# Designing a minibinder for a nuclear transport factor 2 family protein

The target is a nuclear transport factor 2 family protein from Gammaproteobacteria.

Target sequence: MSDTLNDVGSADWQQRRVLALLDECLVPGDVAKLKSLVSGDCRIVFPGFEGRGHAGVDELMSMIEQVFNGCPTKSYDLWIHDRRAVNVHGSLFGRMADGRRMNGTRYTDTFVFDDEGRITDWLVFNDLALLPPA

Starting binder: GSLKVHIIVNNKGRIKIYENIDNIDEVLDEILDSVDDDDSATVAYGTAISDSGSSNLTIDEELNRRELRRLLREIRRRVRRLRRRLRR

Computed backbone of the complex, before any changes:
């Protein structure tokens, strides 16, 4: 029962890790906890943004505060698991800072893990919903 | 700005990530060859232009090989169009 608790290849572990990062860290803005889940040289790619490591996390949080009126929430429609990676597709819900509403905007997130279970790549693609105003 | 193209292919529970794509034709041929006639694949591809914040995403689930070939042809056309525009 408990012999796979830290198994990076496990679908259950990967899903729990992603949900912890997104629901417990990113949405509430818990920067310290978010940094604890990523590697020190984690590659972070969002629309119009690329950063690395803990400095990349700080820059990401700043960008989210500028672009959104509160961090958007997500549905999790499809999970695709590999040995040390997971890709999730779904929809975004929330508001842009300029008032435009995200109500089902499509997204895909990909997470790659190291042997220690820390995220080394965090790749985010959104269907135009996150483009900042010119 | 530069064009970033990312293609994510899931076949039989294997996720393969294609990025920093120099030769689009070679990558698309590799993707097509990786999916057997009797199999299906889920493909997500995104394009983004740095410095503009512009991005697009397409997700196509459970594509058979014929449907995959059609999607890959569309991806090639779009990437070539975007690259041409950026060289102006």

Every complex here is modeled, and every binding outcome is predicted rather than measured.

## Round 1

What happens when we swap asparagine 10 to lysine in the binder's first strand? The starting design has no reliable placement on the target, so Asn10 has no known partners. The swap is predicted to be deleterious. The placement remains uncertain, and the starting design stays the current lead.

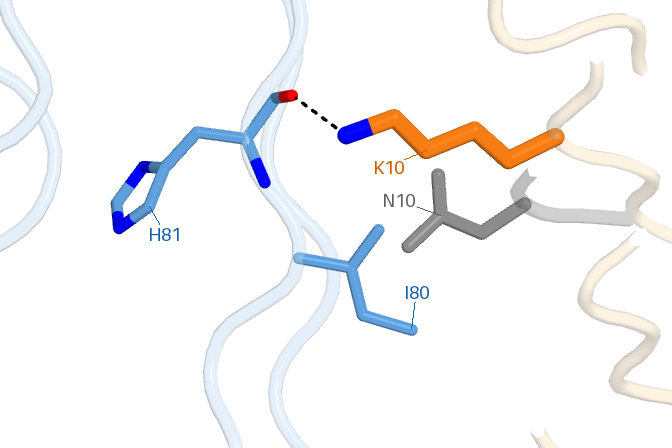
Asparagine 10 (gray) to lysine (orange), with target Ile80 and His81 (blue). Dashes in these pictures mark polar contacts in a single prediction; the discussion ignores those that don't recur across predictions.

## Round 2

How about glycine 13 to phenylalanine, in a binder loop with no established contacts? This is expected to hurt and is dropped. Without a dependable pose, we cannot say why.

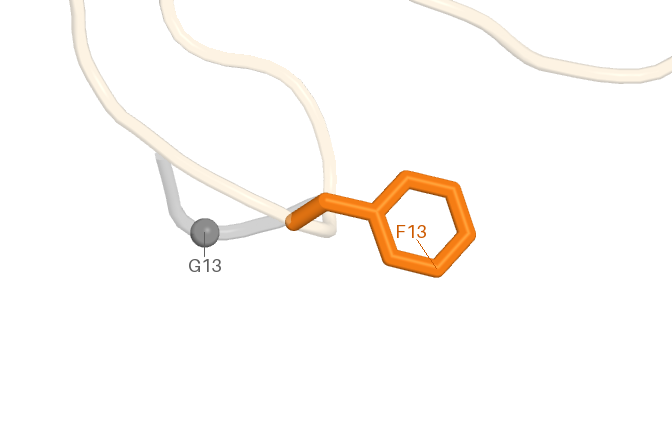
Glycine 13 to phenylalanine, old binder overlaid on the new pose, with no target residue near enough to draw.

## Round 3

Does the still unplaced binder gain from swapping leucine 57 to phenylalanine in its fourth strand? A weaker binder is expected, again without a clear binding site, so leucine stays.

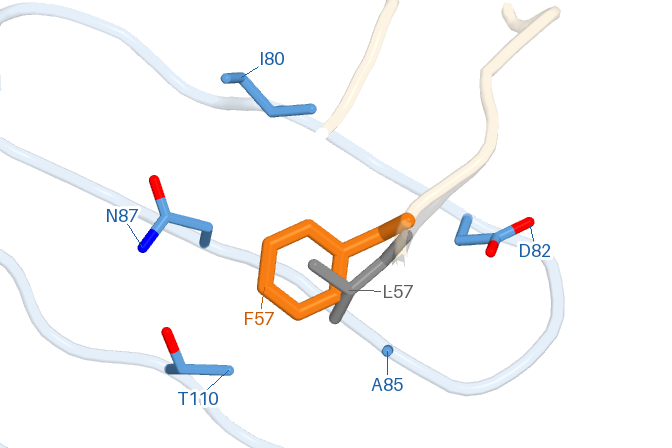
Leucine 57 to phenylalanine, overlaid on the new pose near target Ile80, Asn87 and Thr110.

## Round 4

What if we pair arginine 14 to asparagine, in the binder's second strand, with glutamate 61 to alanine, in a loop? Neither original has assignable contacts. The pair is predicted to be harmful and is discarded, with no way to apportion blame.

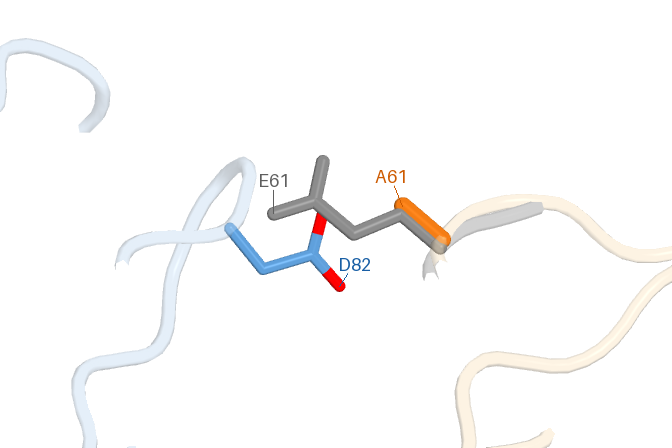
Glutamate 61 to alanine, overlaid on the new pose near target Asp82.

## Round 5

What comes of glutamate 19 to methionine in the unplaced binder's second strand, plus serine 55 to leucine in a loop? Together they are predicted to be damaging. The added hydrophobic surface yields no settled pose, and neither swap is kept.

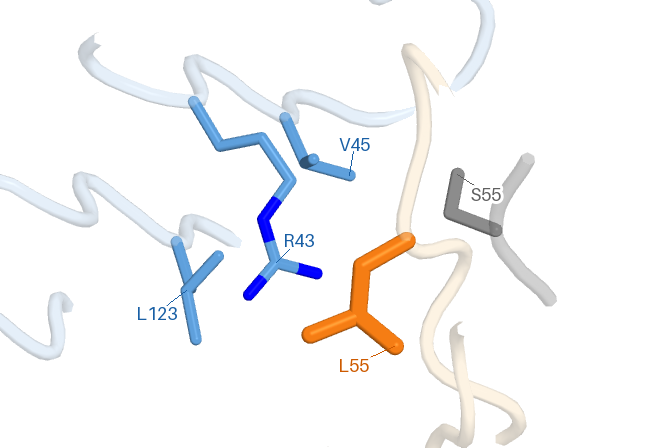
Serine 55 to leucine, overlaid on the new pose near target Arg43, Val45 and Leu123.

## Round 6

Would the binder's second strand, still without defined partners, benefit from isoleucine 17 to arginine? The swap is expected to hurt, and the complex is too uncertain to explain it. Isoleucine remains.

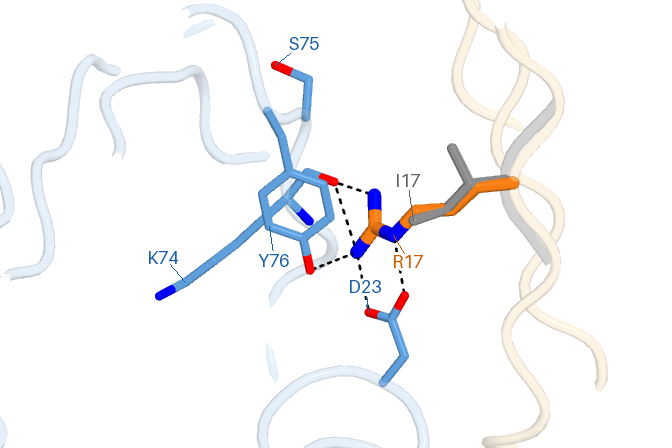
Isoleucine 17 to arginine, overlaid on the new pose near target Asp23, Lys74 and Tyr76.

## Round 7

And glutamate 19 to leucine alone, on that same unplaced strand? It is predicted to be deleterious. No trustworthy pose emerges, so we keep the starting design.

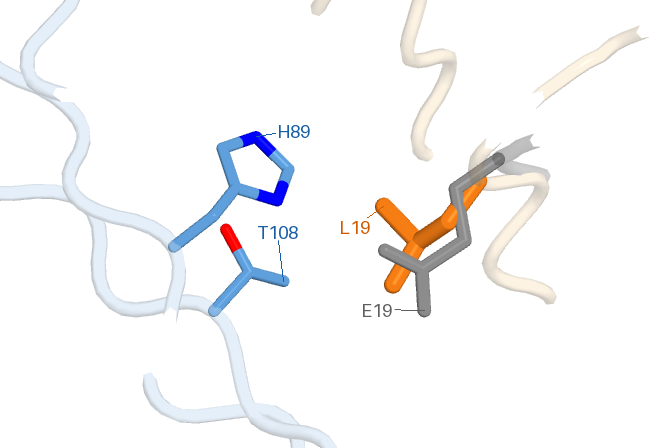
Glutamate 19 to leucine, overlaid on the new pose near target His89 and Thr108.

## Round 8

What do you expect from alanine 48 to tryptophan, in the binder's third strand, with aspartate 51 to glycine, in a loop? Neither original has known contacts. The pair is predicted to be highly beneficial and gives us a new lead.

A credible pose appears, with binder Trp48 against target Phe125 and binder Gly51 making no lasting contact. Aromatic packing may anchor the strand while glycine eases the turn, but we cannot separate their effects.

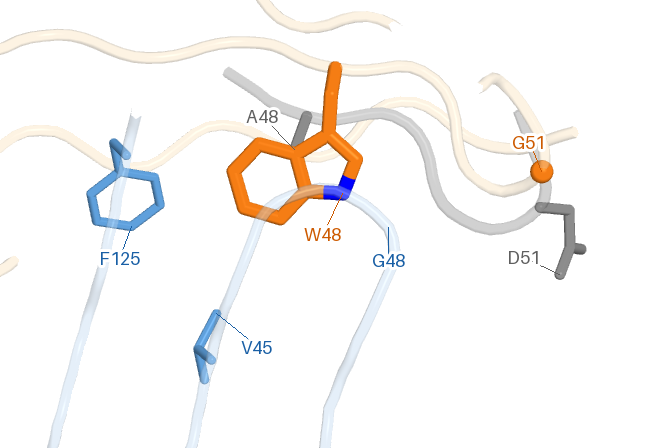
Alanine 48 to tryptophan and aspartate 51 to glycine, with target Val45, Gly48 and Phe125.

## Round 9

Binder Gly46, on the third strand, has no consistent target partner. What does glycine 46 to methionine do? It is predicted to be harmful and is set aside. The methionine reaches target Pro47 and Phe125, so added contact alone does not guarantee improvement.

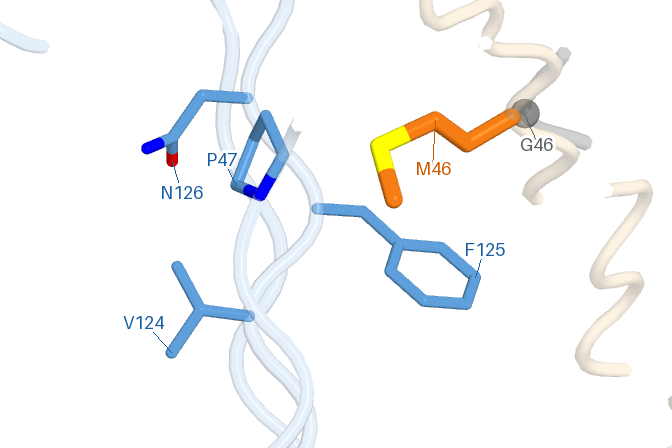
Glycine 46 to methionine, with target Pro47, Val124, Phe125 and Asn126.

## Round 10

Binder Trp48 rests on target Phe125. How does tryptophan 48 to phenylalanine fare? The variant is expected to be a weaker binder, so tryptophan stays. The smaller ring meets target Pro47 and Gly48 instead, suggesting that tryptophan's reach to Phe125 matters.

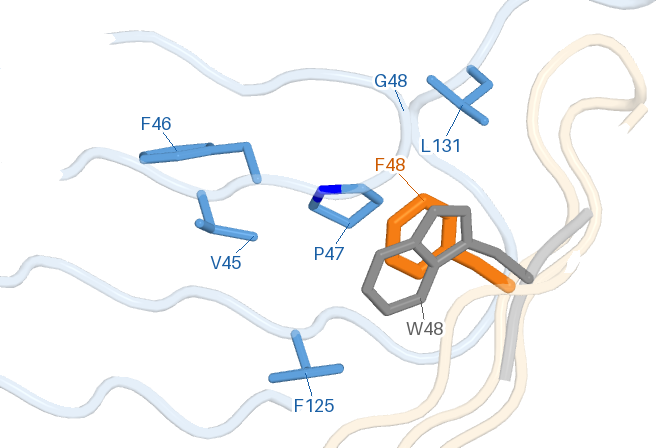
Tryptophan 48 to phenylalanine, with target Pro47, Gly48 and Phe125.

## Round 11

What about glycine 53 to leucine, at a binder loop position that makes no stable contact? This is predicted to be advantageous and joins the current lead.

The leucine settles against target Val67, and binder Ser52 gains a backbone-to-backbone hydrogen bond with target Gly48. Hydrophobic packing plausibly steadies the loop enough for that bond to form.

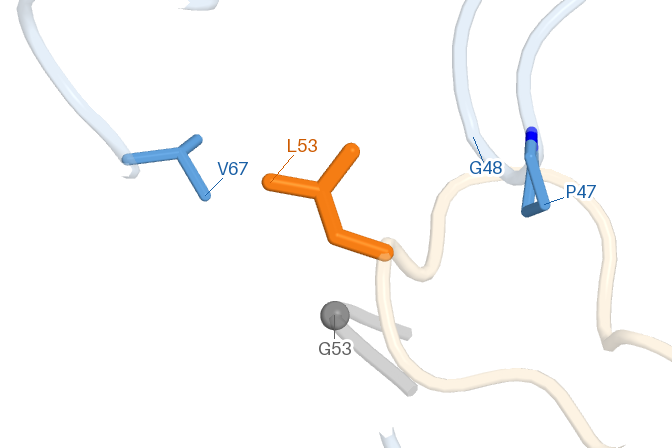
Glycine 53 to leucine, with target Pro47, Gly48 and Val67.

## Round 12

Binder loop residues Leu53 and Glu61 lie against target Val67 and Leu78, respectively. What follows from leucine 53 to isoleucine with glutamate 61 to serine? The combination is expected to hurt and is dropped.

Isoleucine still meets Val67, but serine only grazes Leu78, and binder Ala44 leaves target Thr108. Serine may be too short, though either swap could be responsible.

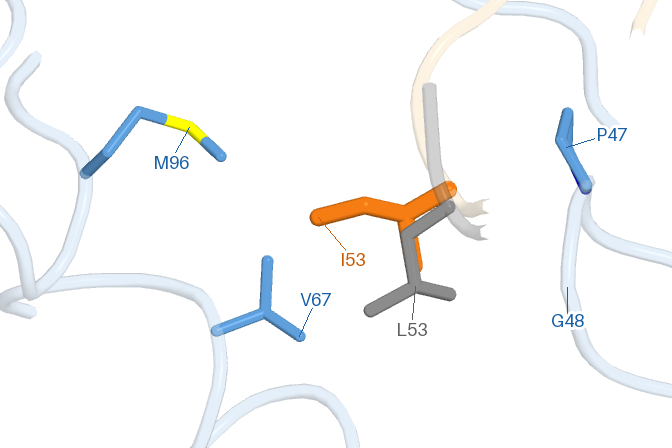
Leucine 53 to isoleucine, with target Pro47, Gly48, Val67 and Met96.

## Round 13

On the third strand, binder Ala44 sits against target Thr108. Would you swap alanine 44 to isoleucine? It is predicted to be severely damaging, so alanine stays.

The isoleucine meets target His89 instead. Binder Ser54 gains contact with target Ala129, but hydrogen bonds vanish from binder Asn10 to target Asn87 and from binder Ser55 to target Ala129. Binder Leu57 also leaves target Arg106. The branched side chain probably crowds the site and shifts the interface.

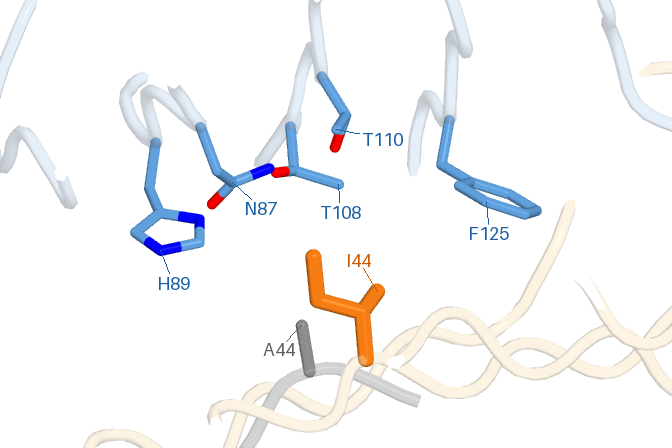
Alanine 44 to isoleucine, with target Asn87, His89 and Thr108.

## Round 14

Binder Leu57 nestles among target Arg106, Tyr107, Thr108, Phe125, Asn126 and Asp127, with a backbone hydrogen bond to Asp127. What does leucine 57 to histidine bring? A far weaker binder is expected, and leucine is retained.

Histidine merely brushes Asp127. Binder Trp48 leaves target Pro47, and binder Ser52 and Ser55 lose their hydrogen bonds to target Gly48 and Asn126. A new salt bridge from binder Lys4 to target Glu50 does not compensate. The flat, polar ring likely fits poorly where leucine packs.

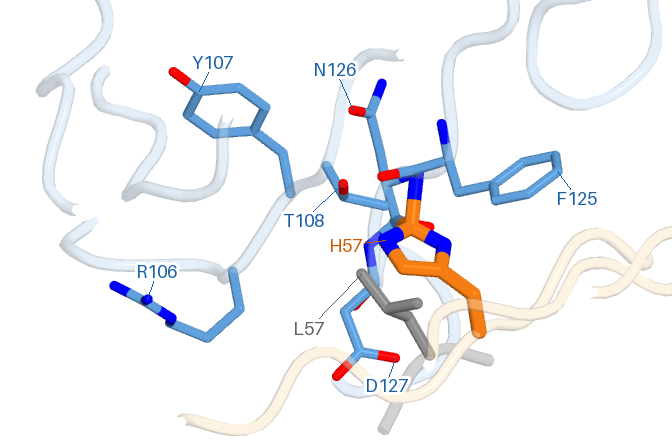
Leucine 57 to histidine, with target Arg106, Tyr107, Thr108 and Asp127.

## Round 15

Binder Asn10 contacts target Ile80 and hydrogen-bonds to target Asn87. Where does asparagine 10 to glycine take us? It is predicted to be helpful and is carried forward.

Glycine loses the hydrogen bond and only skims Ile80, so the contacts do not explain the gain. Perhaps the smaller residue relieves local strain.

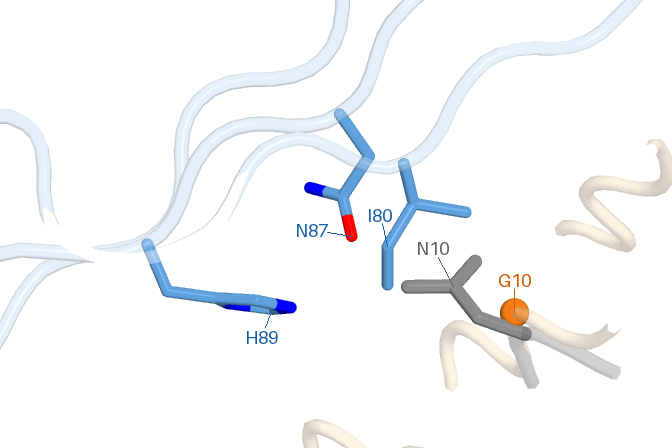
Asparagine 10 to glycine, with target Ile80, Asn87 and His89.

## Round 16

The current lead now carries Leu53 and Gly10, and its Gly46 still lacks a regular partner. What does glycine 46 to methionine do here? This time it is predicted to be beneficial, and it is kept.

The methionine lies against target Thr108 and Phe125, while binder Ile17, Ala44 and Leu53 lose contact with target Thr110, Thr108 and Gly48, respectively. In round 9 it met target Pro47 rather than Thr108, so the intervening swaps may allow a better seat.

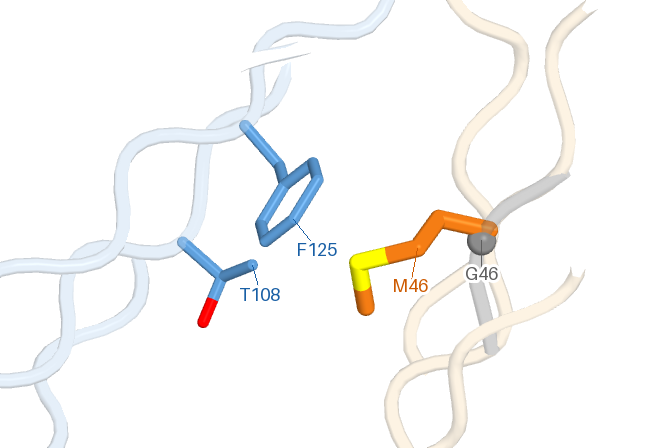
Glycine 46 to methionine, with target Thr108 and Phe125.

## Round 17

Binder Thr42, on the third strand, touches target Leu78 and Ile80. How does threonine 42 to valine turn out? It is expected to hurt, and threonine stays.

Valine keeps both hydrophobic partners, yet binder Ile17 leaves target Leu123 and binder Glu61 loses its salt bridge to target Arg106. Replacing a hydroxyl with a methyl may nudge the sheet out of position.

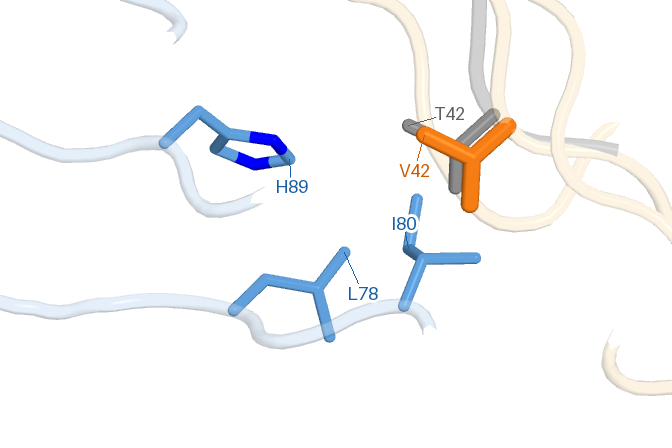
Threonine 42 to valine, with target Leu78, Ile80 and His89.

## The resulting design

The best design combines alanine 48 to tryptophan, aspartate 51 to glycine, glycine 53 to leucine, asparagine 10 to glycine and glycine 46 to methionine. It has a confidently modeled interface and is expected to be a much stronger binder than the start.

Final binder: GSLKVHIIVGNKGRIKIYENIDNIDEVLDEILDSVDDDDSATVAYMTWISGSLSSNLTIDEELNRRELRRLLREIRRRVRRLRRRLRR

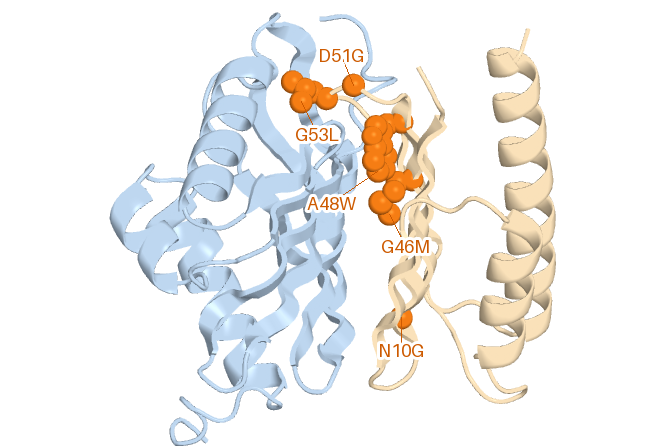
The final complex, with the target pale blue, the binder pale orange and the changed side chains as orange spheres.

## What does this target want?

The predictions favor hydrophobic side chains around target Phe125 and Thr108: a large aromatic at binder position 48, leucine at 57 and, in the right background, methionine at 46. Binder His6 also meets Phe125. Binder Leu53 covers target Phe46, Met63, Gln66 and Val67. Further packing, less directly tested, comes from binder Ile15 and Thr42 around target Ile80, binder Ile17 on target Leu123, and binder Ile59 on target His89 and Arg106.

The favored polar contacts are hydrogen bonds from binder Ser52, Ser54 and Ser55 to the target backbone, and salt bridges from binder Glu19 and Glu61 to target Arg43 and Arg106, respectively.

In the binder, the predictions prefer glycine at 10 and threonine over valine at 42. They argue against branched bulk at 44, a polar ring at 57 and a smaller ring at 48. Above all, they favor swaps that suit the surrounding interface, which is why a discarded swap can deserve another try once the lead changes.